# Tuning a minibinder against a UspA domain protein

The target is a UspA domain-containing protein from Desulfococcaceae, and the sequence here may be just one domain of it.

Target sequence: MKKSILVALKDSESFNVVMAYVEALPLRFEALSITLCHVFRQPTASEALMGEDFIQKDFNRIRDMLQRAKERLVEAGFGEDQVVTELETTPYTTIAEGIISRFEKEKFDMVIIGRRKKSKSEEFVLGDVSVKLVRDLEKTAVLVIKSDAL

The starting binder, a 92-residue minibinder: GDDDDDEDKNYKVEAIVDKENGNTVFLALAYEGDDAIMQIAIAVPPLSEKSIGKLIEKAKDLLKKFFEDKMPVVELVEKLKKLVEEIVEEDQ

Modelled complex:
């Protein structure tokens, strides 16, 4: 059975926790397909004033992060053709909007996202991001992994 | 207090009705201490209360095995999706 997984990564504390879960996936899933992506958020006014060079450096940094994430999975035993990196430069207001937009091109069986503990109001990702994703992404499992989940 | 359900402290299973479309949203949460370490959400067609109860009971068994047997997360998700499909089929 073919299983397609979208993993939304960011350069944050959640990166390593999310990657640990993905690396632990059973390697005998020969029909497993992993797409590694990042959702750029809309820049703030101050970030926009820093200019195109700042935005380009951020893009390059994230591209390199995604490539290193793919290399980690291949080193863990995944086939190189099982793992694809995708980087769209279009910014979105929310992570959920970026993932939903990606589903317009291709559907996935599961979406994996990470969450950092930054405030008490964001303790349950399901209250905001997960509910929106589940409502708009039919027959998709949404997996949310917290950044310090050891 | 409630000390007789210590095994349920590491996980929680719920079924929520999405008010916008009537679908049943299955929700599984895994904890380590006070921190939620993983959340799984799956939307399915509306289910009867009897089917929801059966789904929750069987999902709790799977989560128990996940912690006890150190089941891979993808395997847990696949088993939960299969369980949900079976419950939906039985509900007709």
């Amino acid at each position: 059975m073919k299983k397609s997984i979208l993993v939304a990564l960011k350069d944050s504390e959640s990166f390593n926790v999310v990657m640990a879960y993905v690396e632990a996936l059973p390697l005998r899933f020969e029909a497993l397909s992993i797409t590694l992506c990042h959702v750029f958020r809309q820049p703030t006014a101050s970030e926009a004033l820093m200019g195109e060079d700042f935005i380009q450096k951020d893009f390059n940094r994230i591209r390199d992060m995604l490539q290193r994430a793919k290399e980690r999975l291949v080193e863990a035993g995944f086939g190189e053709d099982q793992v694809v990196t995708e980087l769209e430069t279009t910014p979105y207001t929310t992570i959920a909007e970026g993932i939903i937009s990606r589903f317009e091109k291709e559907k996935f069986d599961m979406v994996i996202i990470g969450r950092r503990k930054k405030s008490k109001s964001e303790e349950f990702v399901l209250g905001d991001v997960s509910v929106k994703l589940v409502r708009d992404l039919e027959k998709t499992a949404v997996l949310v992994i917290k950044s310090d989940a050891l | 207090g409630d000390d007789d359900d210590d095994e349920d402290k590491n996980y929680k299973v719920e079924a929520i009705v999405d008010k916008e479309n009537g679908n049943t949203v299955f929700l599984a949460l895994a904890y380590e201490g006070d921190d939620a370490i993983m959340q799984i959400a799956i939307a399915v067609p509306p289910l009867s209360e009897k089917s929801i109860g059966k789904l929750i009971e069987k999902a709790k068994d799977l989560l128990k095995k996940f912690f006890e047997d150190k089941m891979p997360v993808v395997e847990l998700v696949e088993k939960l999706k299969k369980l949900v499909e079976e419950i939906v089929e039985e509900d007709q």

The site centers on the target strand from Ala141 to Ser147, which pairs with the binder's third strand through backbone hydrogen bonds. To one side lie the target's Phe124 loop and the helix carrying Val134 and Arg135. To the other, target residues Tyr21, Leu25, Pro26 and Met110 meet the binder's second helix.

All structures and effects on binding described here come from a structure prediction model, not from experiments. Each design is made from the baseline, the best design so far, and mutations carry forward only when they produce a new baseline.

## A41F

Binder Ala41, in the third strand, makes a backbone hydrogen bond with target Val142. What does phenylalanine do here?

It is predicted to be tolerated, leaving the baseline as it is. Phe41 keeps the bond and touches target Ser130, Val131, Val134 and Val144. Binder Val25 and Leu27 lose contacts, which may offset the gain.

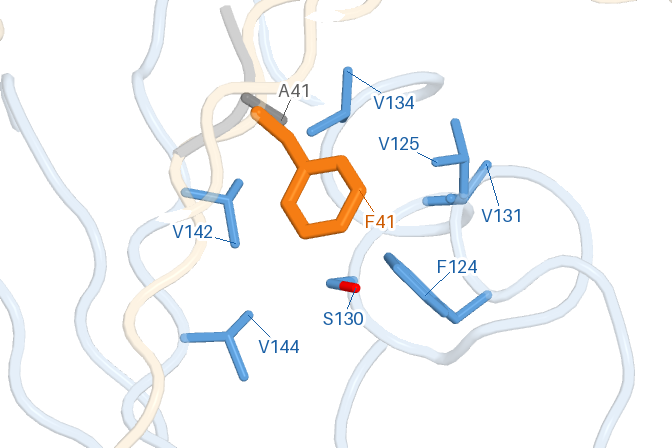
A41F near target Val131, Val134 and Val142, with the old side chain gray, the new one orange and target residues blue. Only one of the repeated predictions is pictured each time, with dashes for its possible hydrogen bonds; the text follows the consensus of the predictions, so the two can differ.

## A41L/A43N

Binder Ala41 pairs with target Val142, while binder Ala43 rests against target Val134. How do leucine and asparagine compare?

The pair comes out ahead in the prediction and becomes the baseline. Leu41 keeps the backbone bond and nestles among target Ser130, Val131, Val134 and Val142. Asn43 still touches Val134 and hydrogen-bonds to the target's Arg135 backbone. Either the hydrophobic packing or the added bond could be responsible.

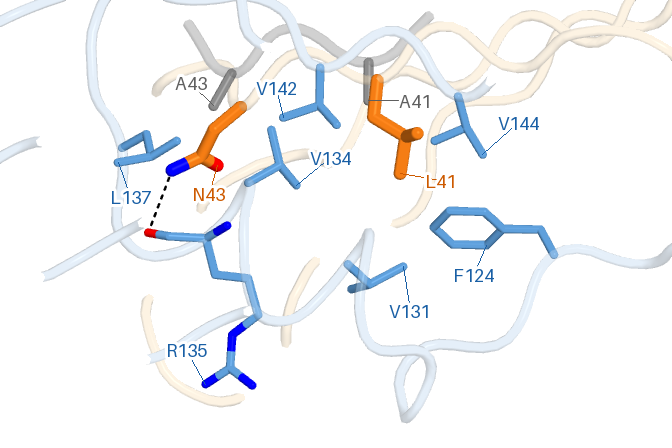
A41L/A43N with target Val131, Val134, Arg135 and Val142.

## I42R

Binder Ile42, also in the third strand, lies against target Ala141. What if it becomes arginine?

This is computed to be strongly unfavorable. Arg42 leaves Ala141 for target Lys139, probably trading a snug hydrophobic contact for a neighbor of like charge.

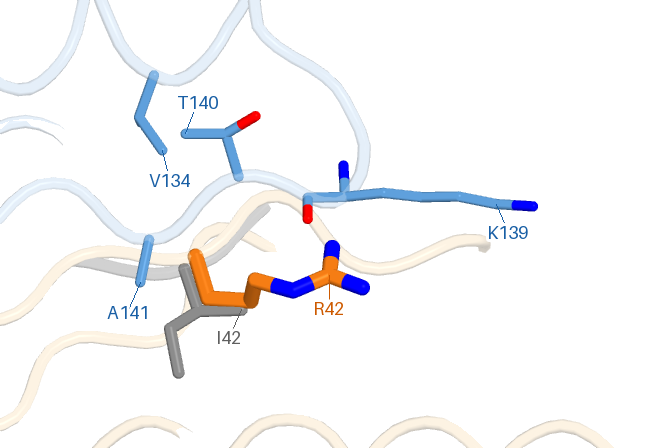
I42R with target Lys139, Thr140 and Ala141.

## D35N/L41K

Binder Asp35, in a loop, forms a salt bridge with target Lys117, and binder Leu41 sits among the target's valines. What follows from removing one charge and introducing another?

The design is far inferior by the score. Asn35 touches Lys117 without the salt bridge. Lys41 forms one with target Asp128 and hydrogen-bonds to target Ser130, yet remains beside the valines. Burying its charge may be costly, though the mutations cannot be judged separately.

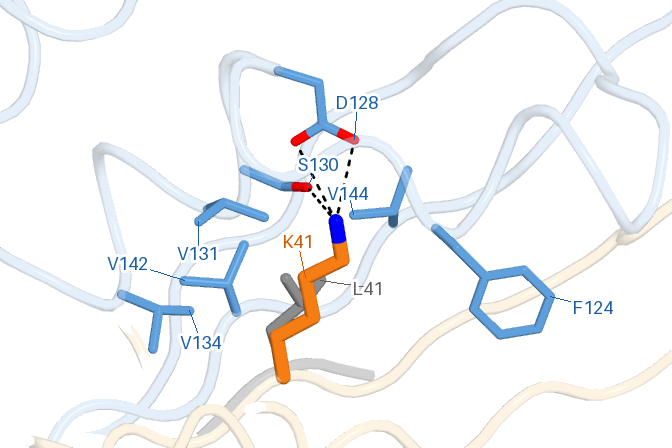
L41K with target Asp128, Ser130, Val131 and Val134.

## E14S/Q39R

Binder Glu14, in the first strand, grazes target Phe124. Binder Gln39, in the third, pairs with target Val144 and hydrogen-bonds to target Lys146. How do serine and arginine fare?

They come out level in the prediction and are not kept. Ser14 contacts Phe124. Arg39 retains the pairing and bonds to the backbone of target Glu123 and Val125, but gives up Lys146 and approaches the target's positive Lys118. These effects may cancel.

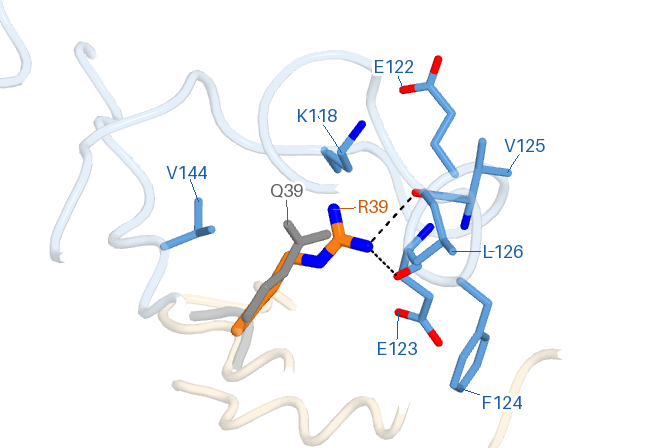
Q39R with target Lys118, Glu123, Val125 and Val144.

## V74L

Binder Val74, in the second helix, touches target Leu25, Pro26 and Met110. Does one more carbon matter?

Leucine is predicted to be advantageous and joins the baseline. It has the same partners, so its longer side chain may simply fill this hydrophobic patch better. Elsewhere, binder Asn43 gains packing against target Arg135.

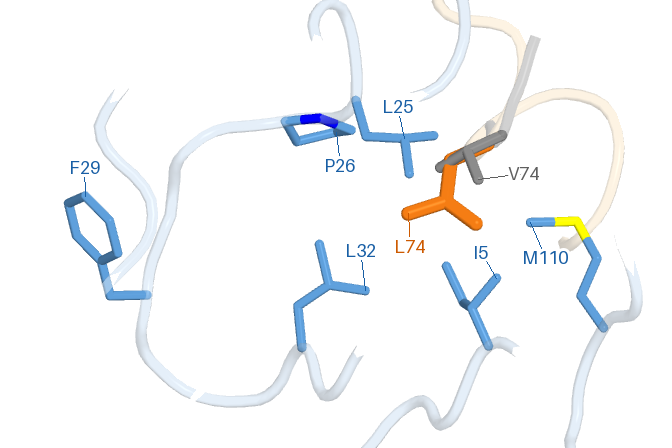
V74L with target Leu25, Pro26 and Met110.

## K81Y

Farther along that helix, binder Lys81 hydrogen-bonds to the backbone of target Asp109 and Lys139 and touches target Ala141. What happens with tyrosine?

The design comes out far behind in the prediction. Tyr81 packs against target Lys139 and Thr140 and bonds to their backbone, but loses Asp109 and Ala141. A rigid ring probably cannot link the two target loops as lysine's flexible, amine-tipped chain does.

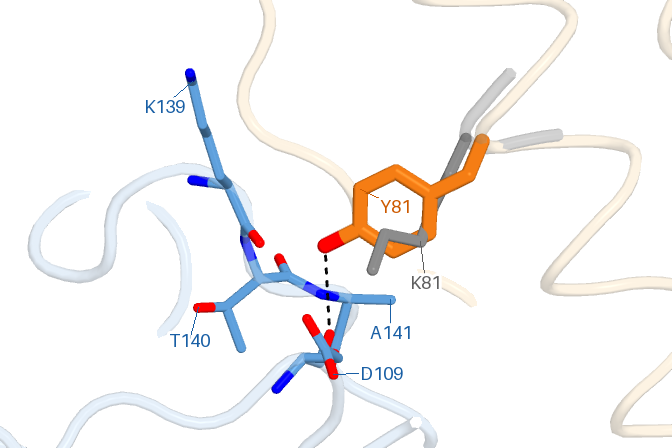
K81Y with target Asp109, Lys139 and Thr140.

## K81N

How does asparagine do in place of the same binder Lys81, between target Asp109 and Lys139?

It is computed to be unfavorable. Asn81 makes no lasting contact with the target, and the binder shifts position. Although polar, asparagine is probably too short to reach lysine's partners.

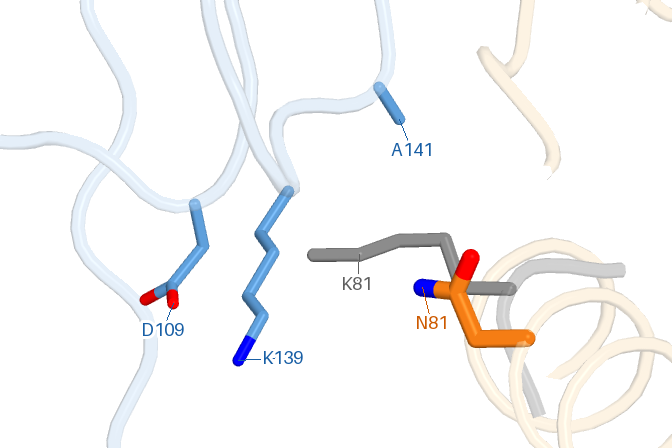
K81N with target Asp109, Lys139 and Ala141.

## I42Y

Binder Ile42 contacts target Ala141. What is the effect of an aromatic ring here?

Tyrosine is about equal by the score and is not adopted. It keeps Ala141 and adds target Lys139 and Thr140, while other contacts come and go. Considering arginine too, this position seems to accept bulk if the side chain is uncharged and still covers Ala141.

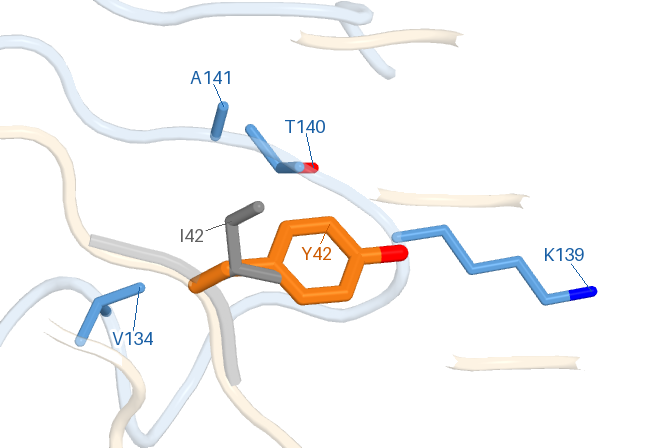
I42Y with target Lys139, Thr140 and Ala141.

## L74R

Binder Leu74 lies against target Leu25, Pro26 and Met110. Where does arginine leave the design?

The mutation is predicted to be severely damaging. Arg74 keeps Leu25 and Pro26 but exchanges Met110 for target Phe29. These nonpolar surroundings likely offer little compensation for stripping water from a charged group.

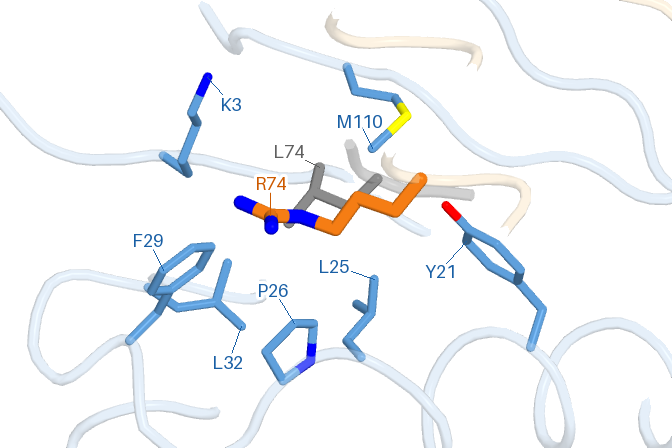
L74R with target Leu25, Pro26, Phe29 and Met110.

## M38D

Binder Met38, in the third strand, rests on target Leu143. What does aspartate bring?

The result is inferior by the score. Asp38 forms a salt bridge with target Arg115, and the strand pairing slips: binder Asp38 and Ala36 now bond to target Val144 and Lys146, respectively. The new alignment may cost more than the salt bridge returns.

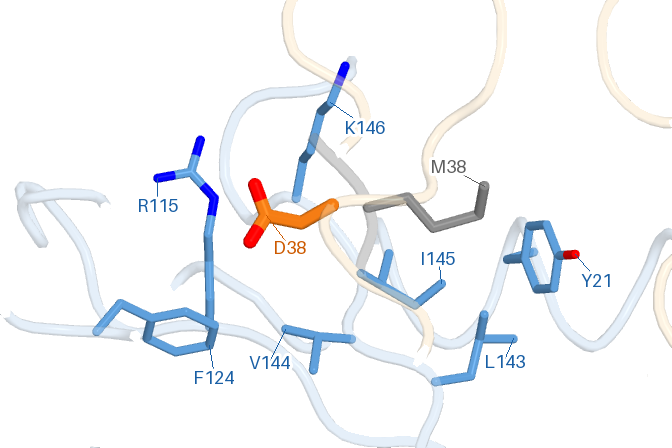
M38D with target Arg115, Leu143, Val144 and Lys146.

## I16V/E20Q

Binder Ile16, in the first strand, touches target Leu126, and binder Glu20, in a loop, forms a salt bridge with target Arg135. What if one shrinks and the other loses its charge?

The pair is predicted to be tolerated, and the baseline stands. Val16 still reaches Leu126, while Gln20 only brushes Arg135. That salt bridge appears dispensable.

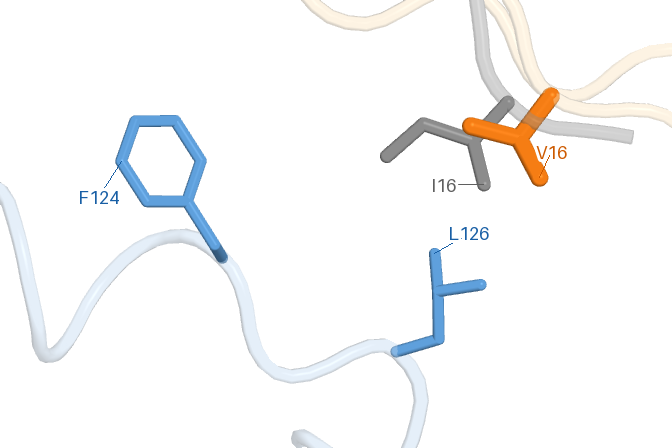
I16V with target Phe124 and Leu126.

## L41F

Binder Leu41 contacts target Ser130, Val131, Val134 and Val142. How does phenylalanine compare with it?

Phenylalanine comes out far behind in the prediction. Its packing moves from Val142 to target Val144, and binder Asn43 loses its packing with target Arg135 and a bond to the target's Leu137 backbone. The ring may be too bulky for a good fit, consistent with its merely matching alanine earlier.

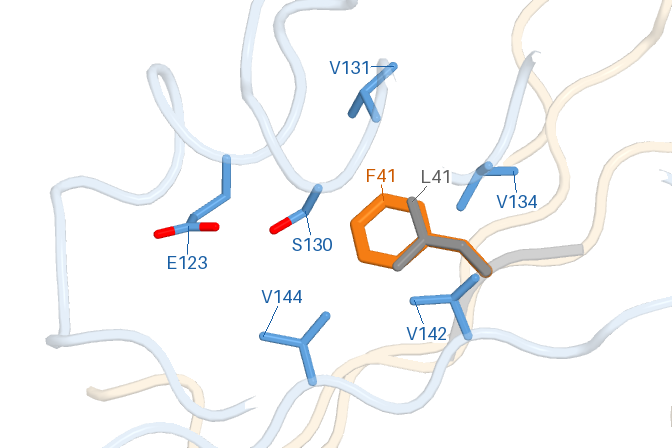
L41F with target Val131, Val134, Val142 and Val144.

## M38N

Binder Met38 touches target Leu143. What comes of substituting asparagine?

The mutation is computed to be favorable and enters the baseline. Asn38 only skims target Tyr21, Leu143, Val144 and Ile145, but the binder shifts, bringing its Phe26 onto target Val131, Val134 and Arg135. The benefit probably lies in this repositioning, which differs from the one seen with charged aspartate.

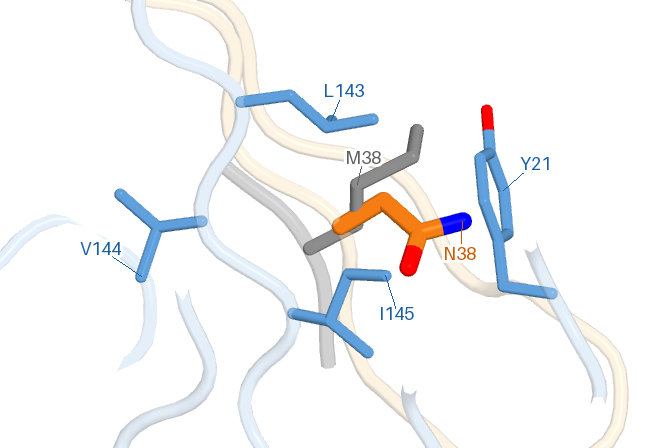
M38N with target Tyr21, Leu143, Val144 and Ile145.

## A36E

Binder Ala36, in a loop, lightly touches target Val17, Ile145, Lys146 and Ser147. How does glutamate fare?

By the score, it is inferior. Glu36 packs against Ile145, while binder Phe26 and Asn43 lose contacts with the target's Val134 and Arg135 region. Those distant losses may matter, as may placing a charge against a hydrophobic side chain.

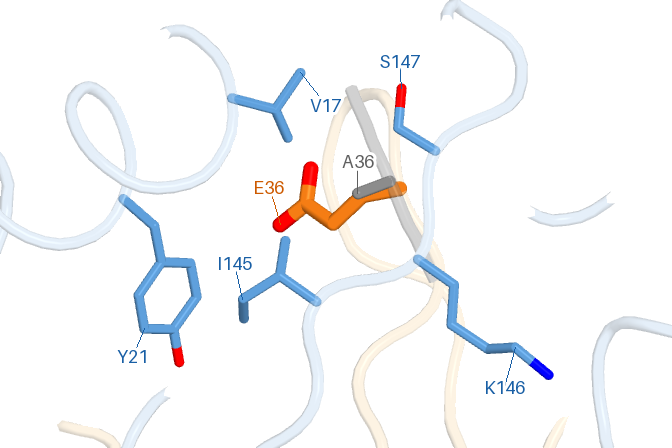
A36E with target Val17, Ile145 and Lys146.

## I37L/Q39E

Binder Ile37 pairs with target Lys146 and leans on target Glu123. Binder Gln39 pairs with target Val144 and hydrogen-bonds to the Glu123 backbone. What do leucine and glutamate change?

Together they are predicted to be highly damaging. The strand pairing survives, and Glu39 gains a salt bridge with Lys146, but both links to Glu123 disappear. Glutamate cannot donate glutamine's side-chain hydrogen bond, a plausible cause, though leucine's different branching may contribute.

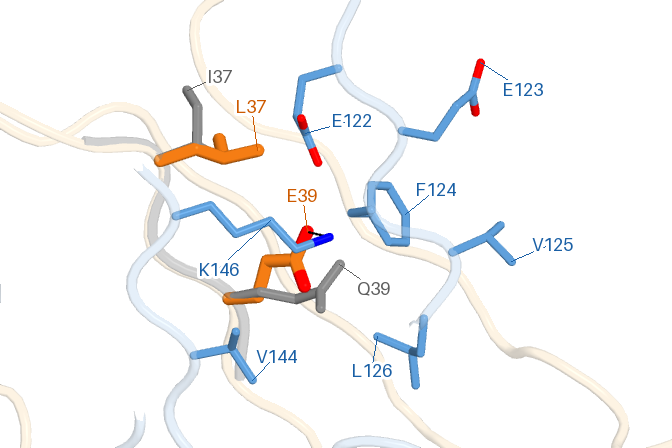
I37L/Q39E with target Glu123, Phe124, Val144 and Lys146.

## V13I/A36I

Binder Val13, in the first strand, just reaches target Phe124, and binder Ala36 grazes target Val17 and Ile145 through Ser147. What does isoleucine at both positions do?

The combination is computed to be very unfavorable. Ile13 finds no stable partner, and Ile36 only brushes target Lys117 and Lys146. The binder shifts, and its Phe26 leaves the target helix. That loss may explain the result, but neither mutation can be singled out.

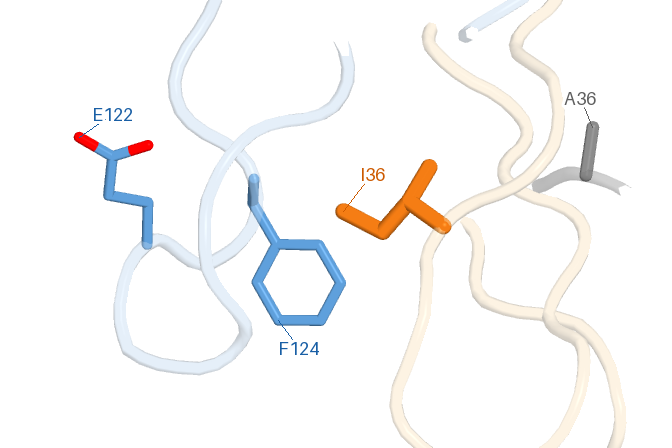
A36I with target Glu122 and Phe124, the old binder superimposed on the new pose.

## The resulting binder

The best design carries M38N/A41L/A43N/V74L. It comes out far ahead of the start in the prediction, and its interface is modelled with confidence.

Final sequence: GDDDDDEDKNYKVEAIVDKENGNTVFLALAYEGDDAINQILINVPPLSEKSIGKLIEKAKDLLKKFFEDKMPVLELVEKLKKLVEEIVEEDQ

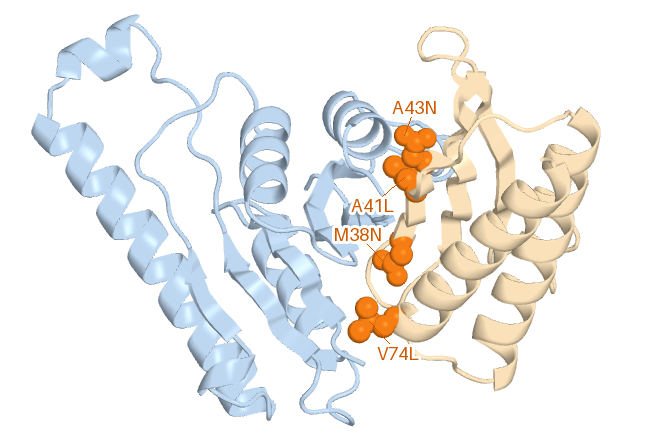
The final complex, with the target pale blue, the binder pale orange and side chains that differ from the start as orange spheres.

## What this target wants from a binder

The predictions favor a binder strand whose positions 37, 39 and 41 pair with target Lys146, Val144 and Val142. Along it, they favor leucine at 41 together with asparagine at 43 against the target helix, and isoleucine or tyrosine at 42 over target Ala141. Binder Ile37 and Gln39 hold target Glu123, and neutral asparagine at 38 accompanies a pose that seats binder Phe26 on the helix. On the binder's own helix, the preference is for hydrophobic leucine at 74 and a long, flexible hydrogen bond donor, lysine, at 81.

The predictions disfavor arginine at binder positions 42 and 74, acidic residues at 36 and 38, phenylalanine in place of Leu41, and tyrosine or asparagine at 81. They also give little reason to trade existing packing or hydrogen bonds for a new salt bridge.